# Fitting a nanobody to a plasmid stabilization protein

## The two chains and the site

The target is a plasmid stabilization protein from Actinomycetes, and the sequence shown may be only one domain of it: MSDWTWEYLPDAENVVGGLDPQIKHDVERLAQRLADAAAVKYLGDPPIHESGVSRLLDHAEGRLIVWYQEHRRLTTVLIIRVQHWPESDAP

The binder is a nanobody, a single antibody domain of 122 residues that reaches its target mainly through three loops, CDR1, CDR2 and CDR3. Its starting sequence was: QVQLQESGGGSVQAGGSLKLSCAASGRTSSISVFGWFRQAPGQDREFVATIDWNGLTSYADSVKGRFTISRDNAKNTGYLQMNSLKPEDTAVYYCAAELSSLGFGGYSFDYWGQGTQVTVSS

Predicted complex (target, then binder):
Amino acid sequence: MSDWTWEYLPDAENVVGGLDPQIKHDVERLAQRLADAAAVKYLGDPPIHESGVSRLLDHAEGRLIVWYQEHRRLTTVLIIRVQHWPESDAP
Amino acid sequence: QVQLQESGGGSVQAGGSLKLSCAASGRTSSISVFGWFRQAPGQDREFVATIDWNGLTSYADSVKGRFTISRDNAKNTGYLQMNSLKPEDTAVYYCAAELSSLGFGGYSFDYWGQGTQVTVSS
Repeated sequence: MSDWTWEYLPDAENVVGGLDPQIKHDVERLAQRLADAAAVKYLGDPPIHESGVSRLLDHAEGRLIVWYQEHRRLTTVLIIRVQHWPESDAP
Repeated sequence: QVQLQESGGGSVQAGGSLKLSCAASGRTSSISVFGWFRQAPGQDREFVATIDWNGLTSYADSVKGRFTISRDNAKNTGYLQMNSLKPEDTAVYYCAAELSSLGFGGYSFDYWGQGTQVTVSS
């Protein structure tokens, strides 16, 4: 059972406010998959005794790069930065 | 507006090295991210590497450990050091730049260069 969620940090406007709605939707689907992956990654692990926040991680997929952190104490993936580029016939 | 010009491409034997440069001109004070992409004949453009103004990097899995992206903010230039080159690295390499936001995140690469050919022979 996954108990991990995801959130934009500091908020959606600052992280994805400049993206078209379809691309924002793609980001949100990826964020959910990152949260589901974190739930599996930390399944059964004892809580860490320090901050509970990972170093800054990145994931590149399709035409997106997402930078994020895994907050183990909050069981939350924090989406911090997003980069997107158009399909190859744009130039 | 910003204009990007790649240089440093060419032909090299497998195992060799090349260093690409991307010189930016125009209103370059707004460049937040340099990126490198590549496109082989008959294929879609592939992400290679990015670097932001603080030096935070991201790489495609196919190039990790072999390629290094860097930038010189004083010269408004991005670089891609390519080591241990393989024939599958043969492609036209494009530089791209993202400008600073309008106060919102989620930037897209807005500017692209014309491309420079890299050919790696066996």

Both chains are numbered sequentially as shown, not by an antibody scheme. Every structure and every shift in binding described here was computed; none was measured.

The site combines several kinds of surface. A helix contributes the target's E13, N14, V15 and V16, and a loop follows with G17, G18 and L19. Strands supply D58, A60, I65 and W67, along with the run R81, V82, Q83 and H84. Another loop carries W85, P86, E87 and S88, and L56 sits in a loop of its own. A binder therefore meets greasy and aromatic patches beside charged residues, notably the acidic D58 and the basic R81.

The starting nanobody had no reliably predicted placement on this surface. For the earliest variants, then, the chemistry of each substitution can be described, but not its contacts.

## The three loops before a settled pose

The first variant was G106N, in CDR3. It replaced glycine, which has no side chain, with a polar amide. What G106 touched was unknown. Within the binder, the G106N change was predicted not to alter its affinity for the target, so the starting design remained the current lead. N106 had no dependable placement either, and nothing in the model explains the neutral result.

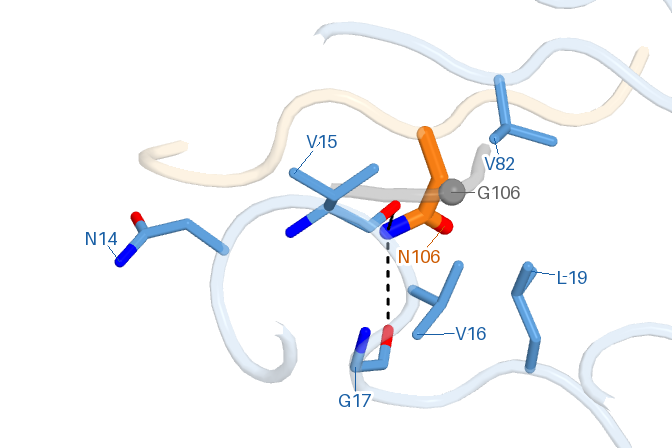
Close-up of G106N near the target's N14, V15, V16, G17, L19 and V82, with the old side chain in gray, the new one in orange and the target's residues in blue. Dashes in these pictures mark polar contacts in a single prediction; the text follows the consensus of the predictions, so the two can differ.

The next variant joined two substitutions, S32D+L56S. S32D put a negative charge into CDR1, while L56S exchanged a greasy CDR2 side chain for a small polar one. Neither original residue had a known partner. The variant's grip on the target was predicted to be looser than before, and both substitutions were dropped. With the pose still unsettled, the loss cannot be assigned to the charge or to the missing leucine.

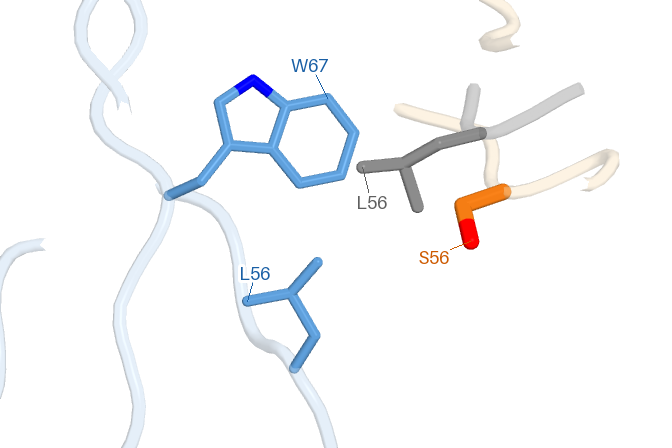
Close-up of L56S, with the target's L56 and W67.

S58N followed, also in CDR2, trading a small hydroxyl side chain for a larger amide. Again, the contacts of S58 were not known. The S58N substitution was predicted to reduce affinity for the target, and S58 was kept. The added size may have been unwelcome, but no modelled contact was available to test that idea.

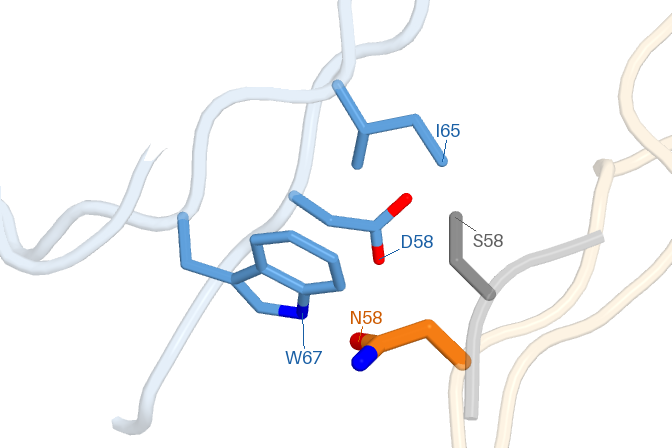
Close-up of S58N, with the target's D58, I65 and W67.

L56P returned to the binder's position 56, this time with proline, which is still nonpolar but stiffens the backbone. The partners of L56 remained unknown. Within the binder, the L56P change was predicted to leave its affinity for the target unaltered, and the current lead stayed as it was. No contacts were available to account for this.

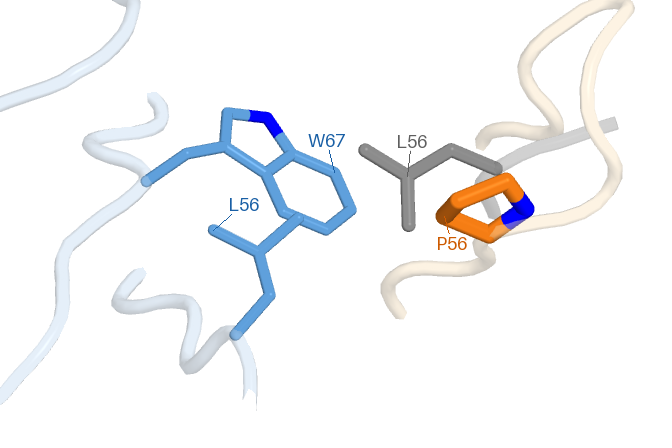
Close-up of L56P, with the target's L56 and W67.

Two CDR3 substitutions then came together as E98R+Y107L. The first reversed a charge from negative to positive, and the second replaced an aromatic side chain with an aliphatic one. Neither E98 nor Y107 had an established contact. The variant's grip on the target was predicted to be looser than before, so both original residues stayed. A positive charge could be a poor match for a site containing the target's R81, but the pairing leaves the share of each substitution open.

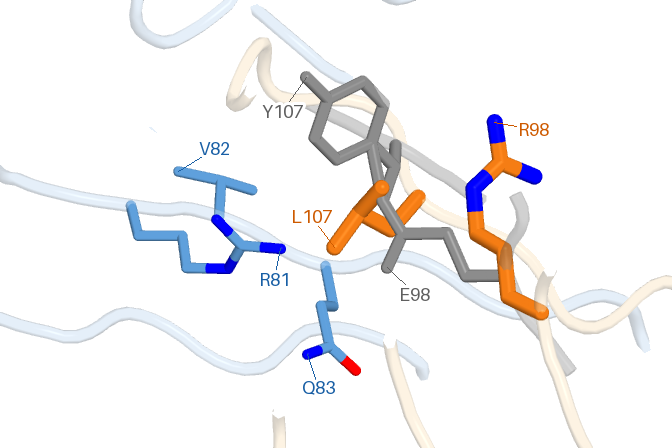
Close-up of Y107L and E98R, with the target's R81, V82 and Q83.

G106M tested a long, flexible, nonpolar side chain at the CDR3 glycine, whose surroundings were still undefined. The G106M substitution was predicted to reduce affinity for the target, and G106 was retained. Methionine is far bulkier than glycine, so crowding is possible, though the model showed no contacts that would confirm it.

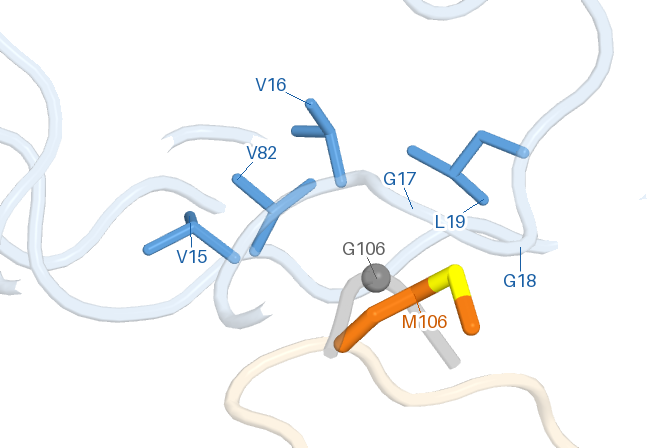
Close-up of G106M, with the target's V15, V16, G17, G18, L19 and V82.

## Position 33 and the strand at R81 and Q83

V33S exchanged a greasy CDR1 side chain for a small hydroxyl one. V33 had no known partner on the target. Within the binder, the V33S change was predicted to increase its affinity for the target, and by a large margin, so S33 was carried forward into a new current lead. The binder now had a confident predicted placement, in which S33 hydrogen-bonded to the target's R81 and Q83. Serine can form such bonds and valine's side chain cannot, which probably contributed to the gain.

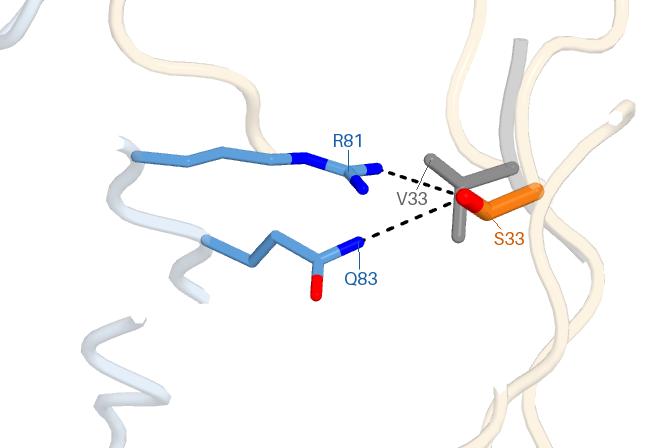
Close-up of V33S, with the target's R81 and Q83.

With contacts now visible, L56Q+F109V changed CDR2 and CDR3 together. The binder's L56 had rested against the target's W67. F109 had lain against Q83 and W85, and its backbone had paired with that of H84. The variant's grip on the target was predicted to be far looser than before, and neither substitution was kept. The reliable placement disappeared, so no replacement contacts can be given. Both changes removed greasy bulk from beside target tryptophans, a plausible cause, but their effects cannot be separated.

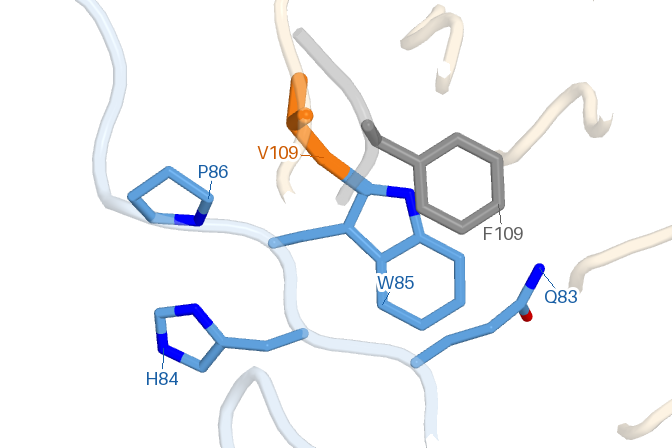
Close-up of F109V, with the target's Q83, H84, W85 and P86.

S33L then replaced the serine that had hydrogen-bonded to the target's R81 and Q83. The S33L substitution was predicted to reduce affinity for the target severely, and S33 stayed. L33 leaned on Q83 but could not replace the hydrogen bonds. Nearby, T50 lost its packing against I65, and E98 lost both its salt bridge to R81 and its hydrogen bond to Q83. A greasy side chain seems a poor fit for this polar spot, in keeping with the earlier valine.

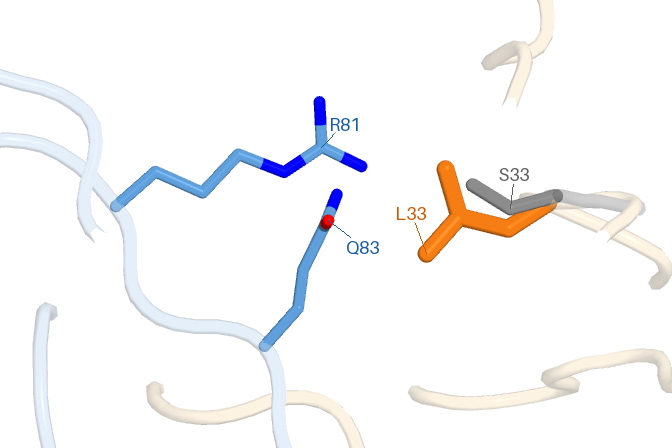
Close-up of S33L, with the target's R81 and Q83.

## The long CDR3 loop

F104M+G105W altered neighbouring CDR3 residues. F104 had packed against the target's E13 and G17, while G105 had made backbone hydrogen bonds with E13, G17 and G18. Within the binder, this double change was predicted not to alter its affinity for the target, and the current lead was kept. M104 held no lasting contact, W105 packed against R81, and the neighbouring G106 lost its backbone bond with V15. The new tryptophan packing may have offset what was lost, although the contacts alone do not settle the matter.

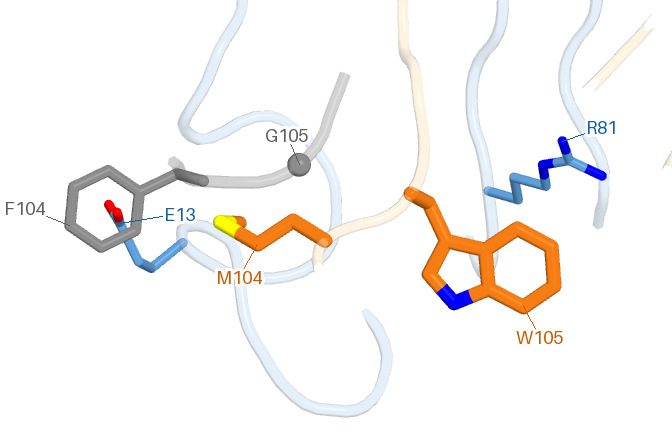
Close-up of G105W and F104M, with the target's E13 and R81 and the old binder laid onto the new pose.

S108F placed a large aromatic ring where a small serine had hydrogen-bonded to the target's H84. The variant's grip on the target was predicted to be much looser than before, so S108 was retained. F108 did pack against H84, W85 and P86, but F104 lost its contacts with E13 and G17. The likeliest reading is that the bulky ring gained local packing at the expense of the rest of the loop.

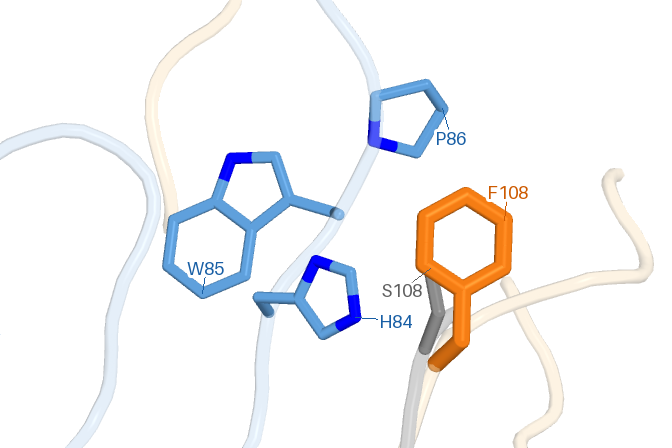
Close-up of S108F, with the target's H84, W85 and P86.

F109Y was a subtler change, adding one hydroxyl to an aromatic side chain. F109 had packed against the target's Q83 and W85 and paired through its backbone with H84. The F109Y substitution was predicted to reduce affinity for the target, and F109 stayed. Y109 still packed on W85 and gained a hydrogen bond to Q83, while S108 came to pack on Q83. In exchange, position 109 lost its backbone bond with H84, as did Y107, S33 lost its bond to R81, and F104 lost its contact with G17. The extra polar group probably cost more in these neighbouring contacts than it returned.

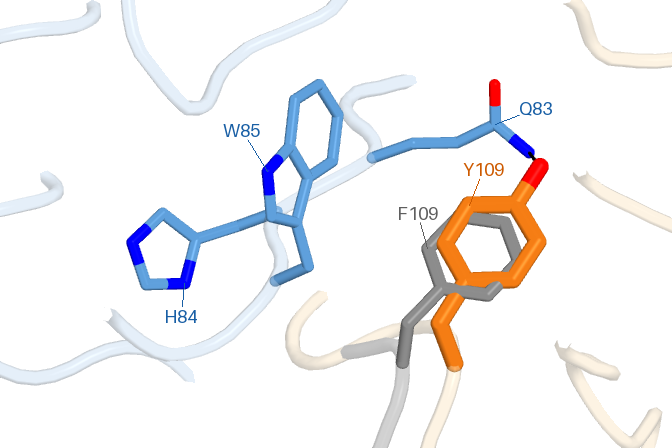
Close-up of F109Y, with the target's Q83, H84 and W85.

Y107G removed an entire aromatic side chain. Y107 had contacted the target through backbone hydrogen bonds with V82 and H84. Within the binder, the Y107G change was predicted to increase its affinity for the target, so G107 joined S33 in the current lead. G107 kept the same backbone bonds, which means the listed contacts do not explain the gain. Relief from an unneeded bulky side chain is a reasonable inference.

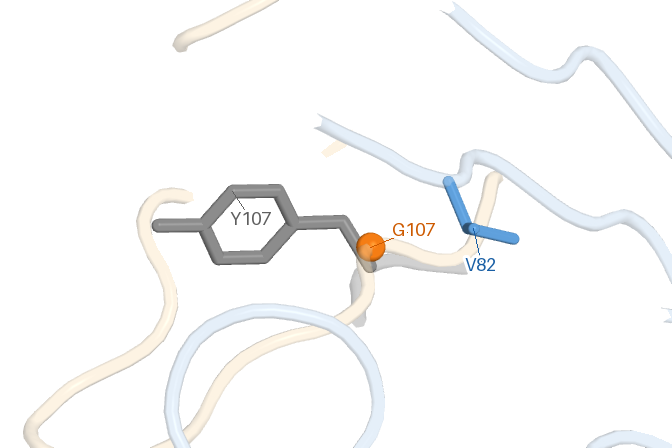
Close-up of Y107G, with the target's V82.

## CDR2 beside W67, and its link to CDR3

L56N+S58A changed two CDR2 residues. The binder's L56 had packed against the target's W67, while S58 had hydrogen-bonded to the target's D58 and packed against D58 and W67. The variant's grip on the target was predicted to be tighter than before, and both substitutions entered the current lead. N56 touched the target's L56 as well as W67. A58 gave up the hydrogen bond but kept its packing, and S108 now packed on H84. The wider reach of N56 may have helped, but the two substitutions were never separated.

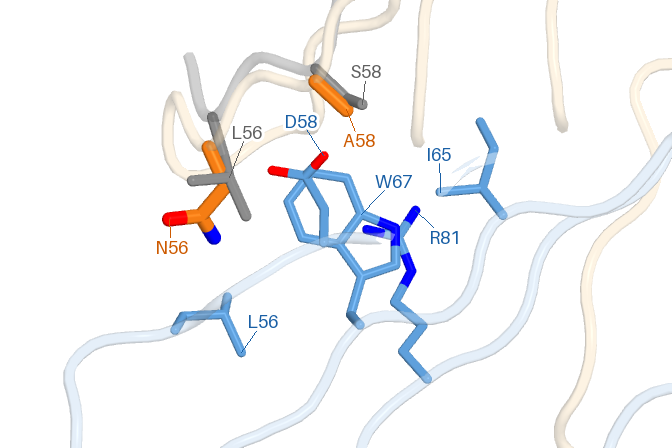
Close-up of S58A and L56N, with the target's L56, D58, I65, W67 and R81.

N56S+G106V shortened the new CDR2 side chain and added a branched, greasy one in CDR3. N56 had packed against the target's L56 and W67, and G106 had made a backbone hydrogen bond with V15. Together, the N56S+G106V substitutions were predicted to reduce affinity for the target, and neither was adopted. S56 reached only W67. V106 packed on V16 and L19 but lost the bond with V15. Elsewhere, the side chain of R45 gained a hydrogen bond to the backbone of E87, while E98 no longer packed on Q83. The shorter side chain and the lost backbone bond could each have contributed.

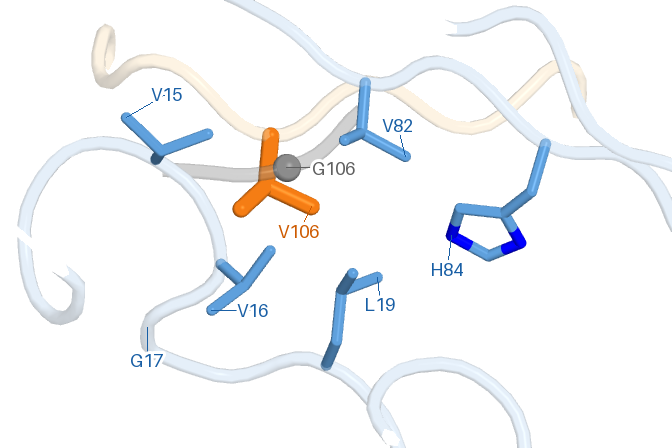
Close-up of G106V, with the target's V15, V16, G17, L19, V82 and H84.

## Position 107 and the neighbours of R81

G107Y restored tyrosine in the newer background. G107 had been making backbone hydrogen bonds with the target's V82 and H84. Within the binder, the G107Y change was predicted to decrease its affinity for the target, and G107 was kept. Y107 made the same backbone bonds, so the loss again lay outside the listed contacts. It agrees with the idea that a large side chain is a burden here.

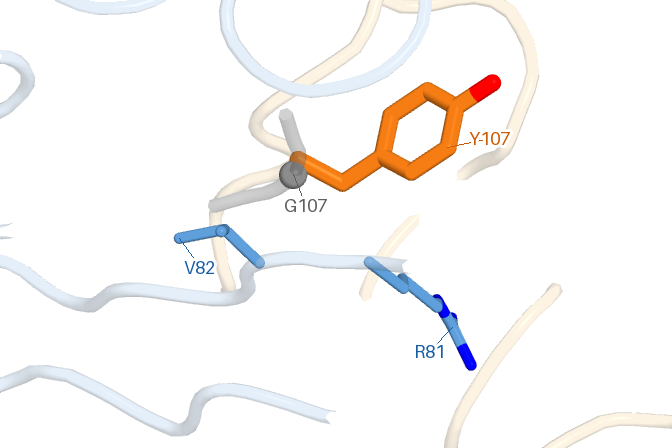
Close-up of G107Y, with the target's R81 and V82.

S32Q lengthened a CDR1 side chain that had only grazed the target's R81. The S32Q variant's grip on the target was predicted to be no tighter or looser than before, and S32 remained. Q32 packed more fully on R81, but S33 lost its hydrogen bond to that same residue, and E98 stopped packing on Q83. The gain and the losses may have cancelled out.

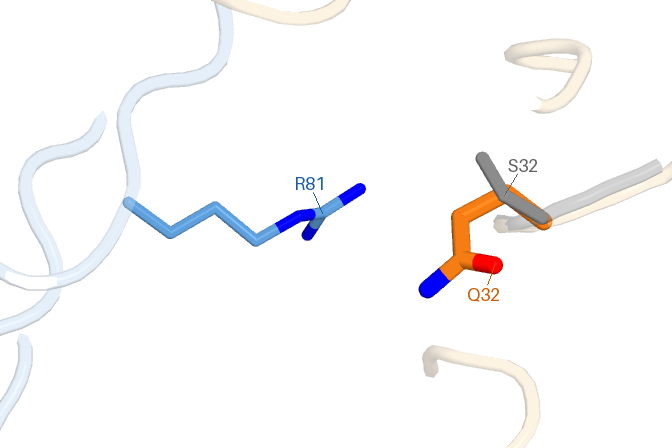
Close-up of S32Q, with the target's R81.

E98A+G107N made two changes in CDR3. E98 had formed a salt bridge with the target's R81 and had hydrogen-bonded to and packed against Q83, while G107 had held V82 and H84 through its backbone. The paired substitutions were predicted to reduce affinity for the target, and both were rejected. A98 had no steady contact, whereas N107 kept the backbone bonds; S33 also lost its bond to R81. Alanine cannot replace glutamate's charge, a likely part of the loss, though N107 may have added to it.

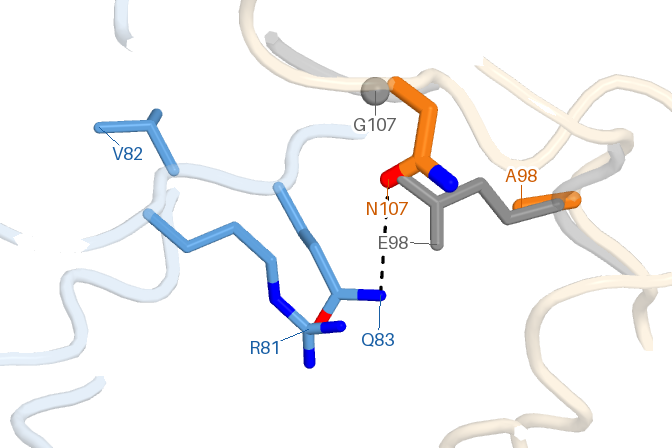
Close-up of G107N and E98A, with the target's R81, V82 and Q83.

S33T+G106S added a methyl group beside the CDR1 hydroxyl and gave the CDR3 glycine a small polar side chain. S33 had hydrogen-bonded to the target's R81 and Q83, and G106 had paired through its backbone with V15. Within the binder, this double change was predicted to decrease its affinity for the target, and the current lead stood. T33 made only glancing contact with R81 and Q83. The side chain of S106 hydrogen-bonded to the backbones of V15 and V82 and packed on V82, yet E98 lost its packing on Q83. The extra bulk at position 33 may have disturbed its hydrogen bonding, but the pair does not isolate that effect.

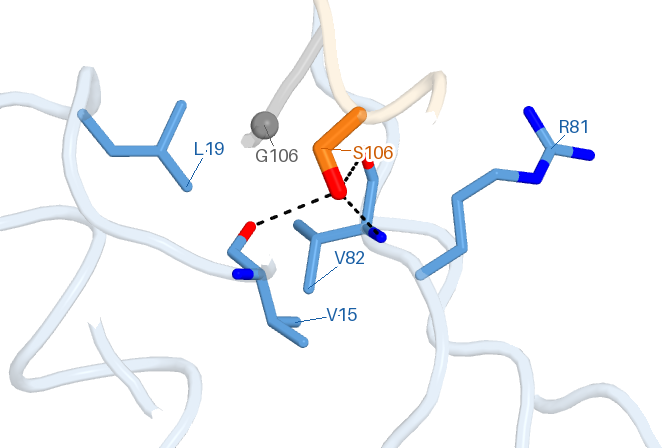
Close-up of G106S, with the target's V15, L19, R81 and V82.

The best design overall carried V33S, Y107G, L56N and S58A, and its predicted binding was far stronger than that of the starting nanobody: QVQLQESGGGSVQAGGSLKLSCAASGRTSSISSFGWFRQAPGQDREFVATIDWNGNTAYADSVKGRFTISRDNAKNTGYLQMNSLKPEDTAVYYCAAELSSLGFGGGSFDYWGQGTQVTVSS

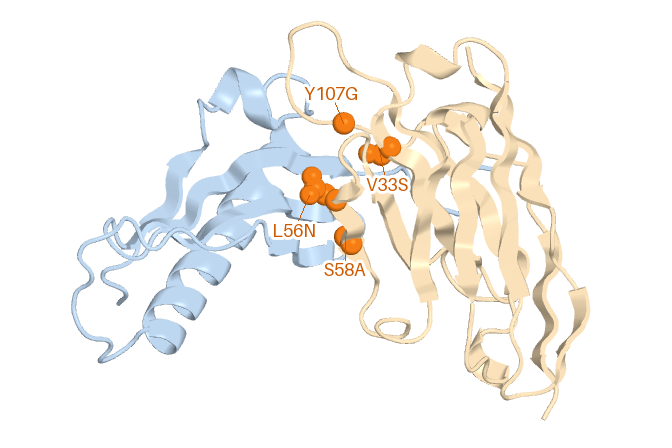
The whole final complex, with the target in pale blue, the binder in pale orange and the side chains that differ from the start shown as orange spheres.

## What this target wants from a binder

The predictions favor a polar, acidic contact with the target's R81 and Q83. At position 33 they prefer serine: valine and leucine were each worse alone, and threonine was worse in a pair. E98 adds charge and hydrogen bonding nearby. Both of its replacements did worse, though always alongside a change at 107. D52 also forms a modelled salt bridge with R81, but it was never varied.

Near W85, the predictions favor a plain phenylalanine at 109. Tyrosine was worse alone, and valine did far worse alongside L56Q. F37, F47 and W112 add greasy or aromatic contacts with W85, all untested. Position 108 favors small serine over phenylalanine.

Glycine is the best residue tried at 107, where the backbone makes the contacts and tyrosine was worse. At 106, methionine was worse alone, and valine and serine were worse in pairs. Asparagine was neutral, but only before the pose had settled. Positions 104 and 105 tolerated one double change, so their exact side chains look less critical.

Beside W67, the predictions favor N56 with A58 as a pair, without showing which matters more. Asparagine at 58 was worse in the starting design. The main things to avoid are greasy side chains at 33, bulk at 107 and 108, and the loss of the acid at 98, with the last of these the least certain.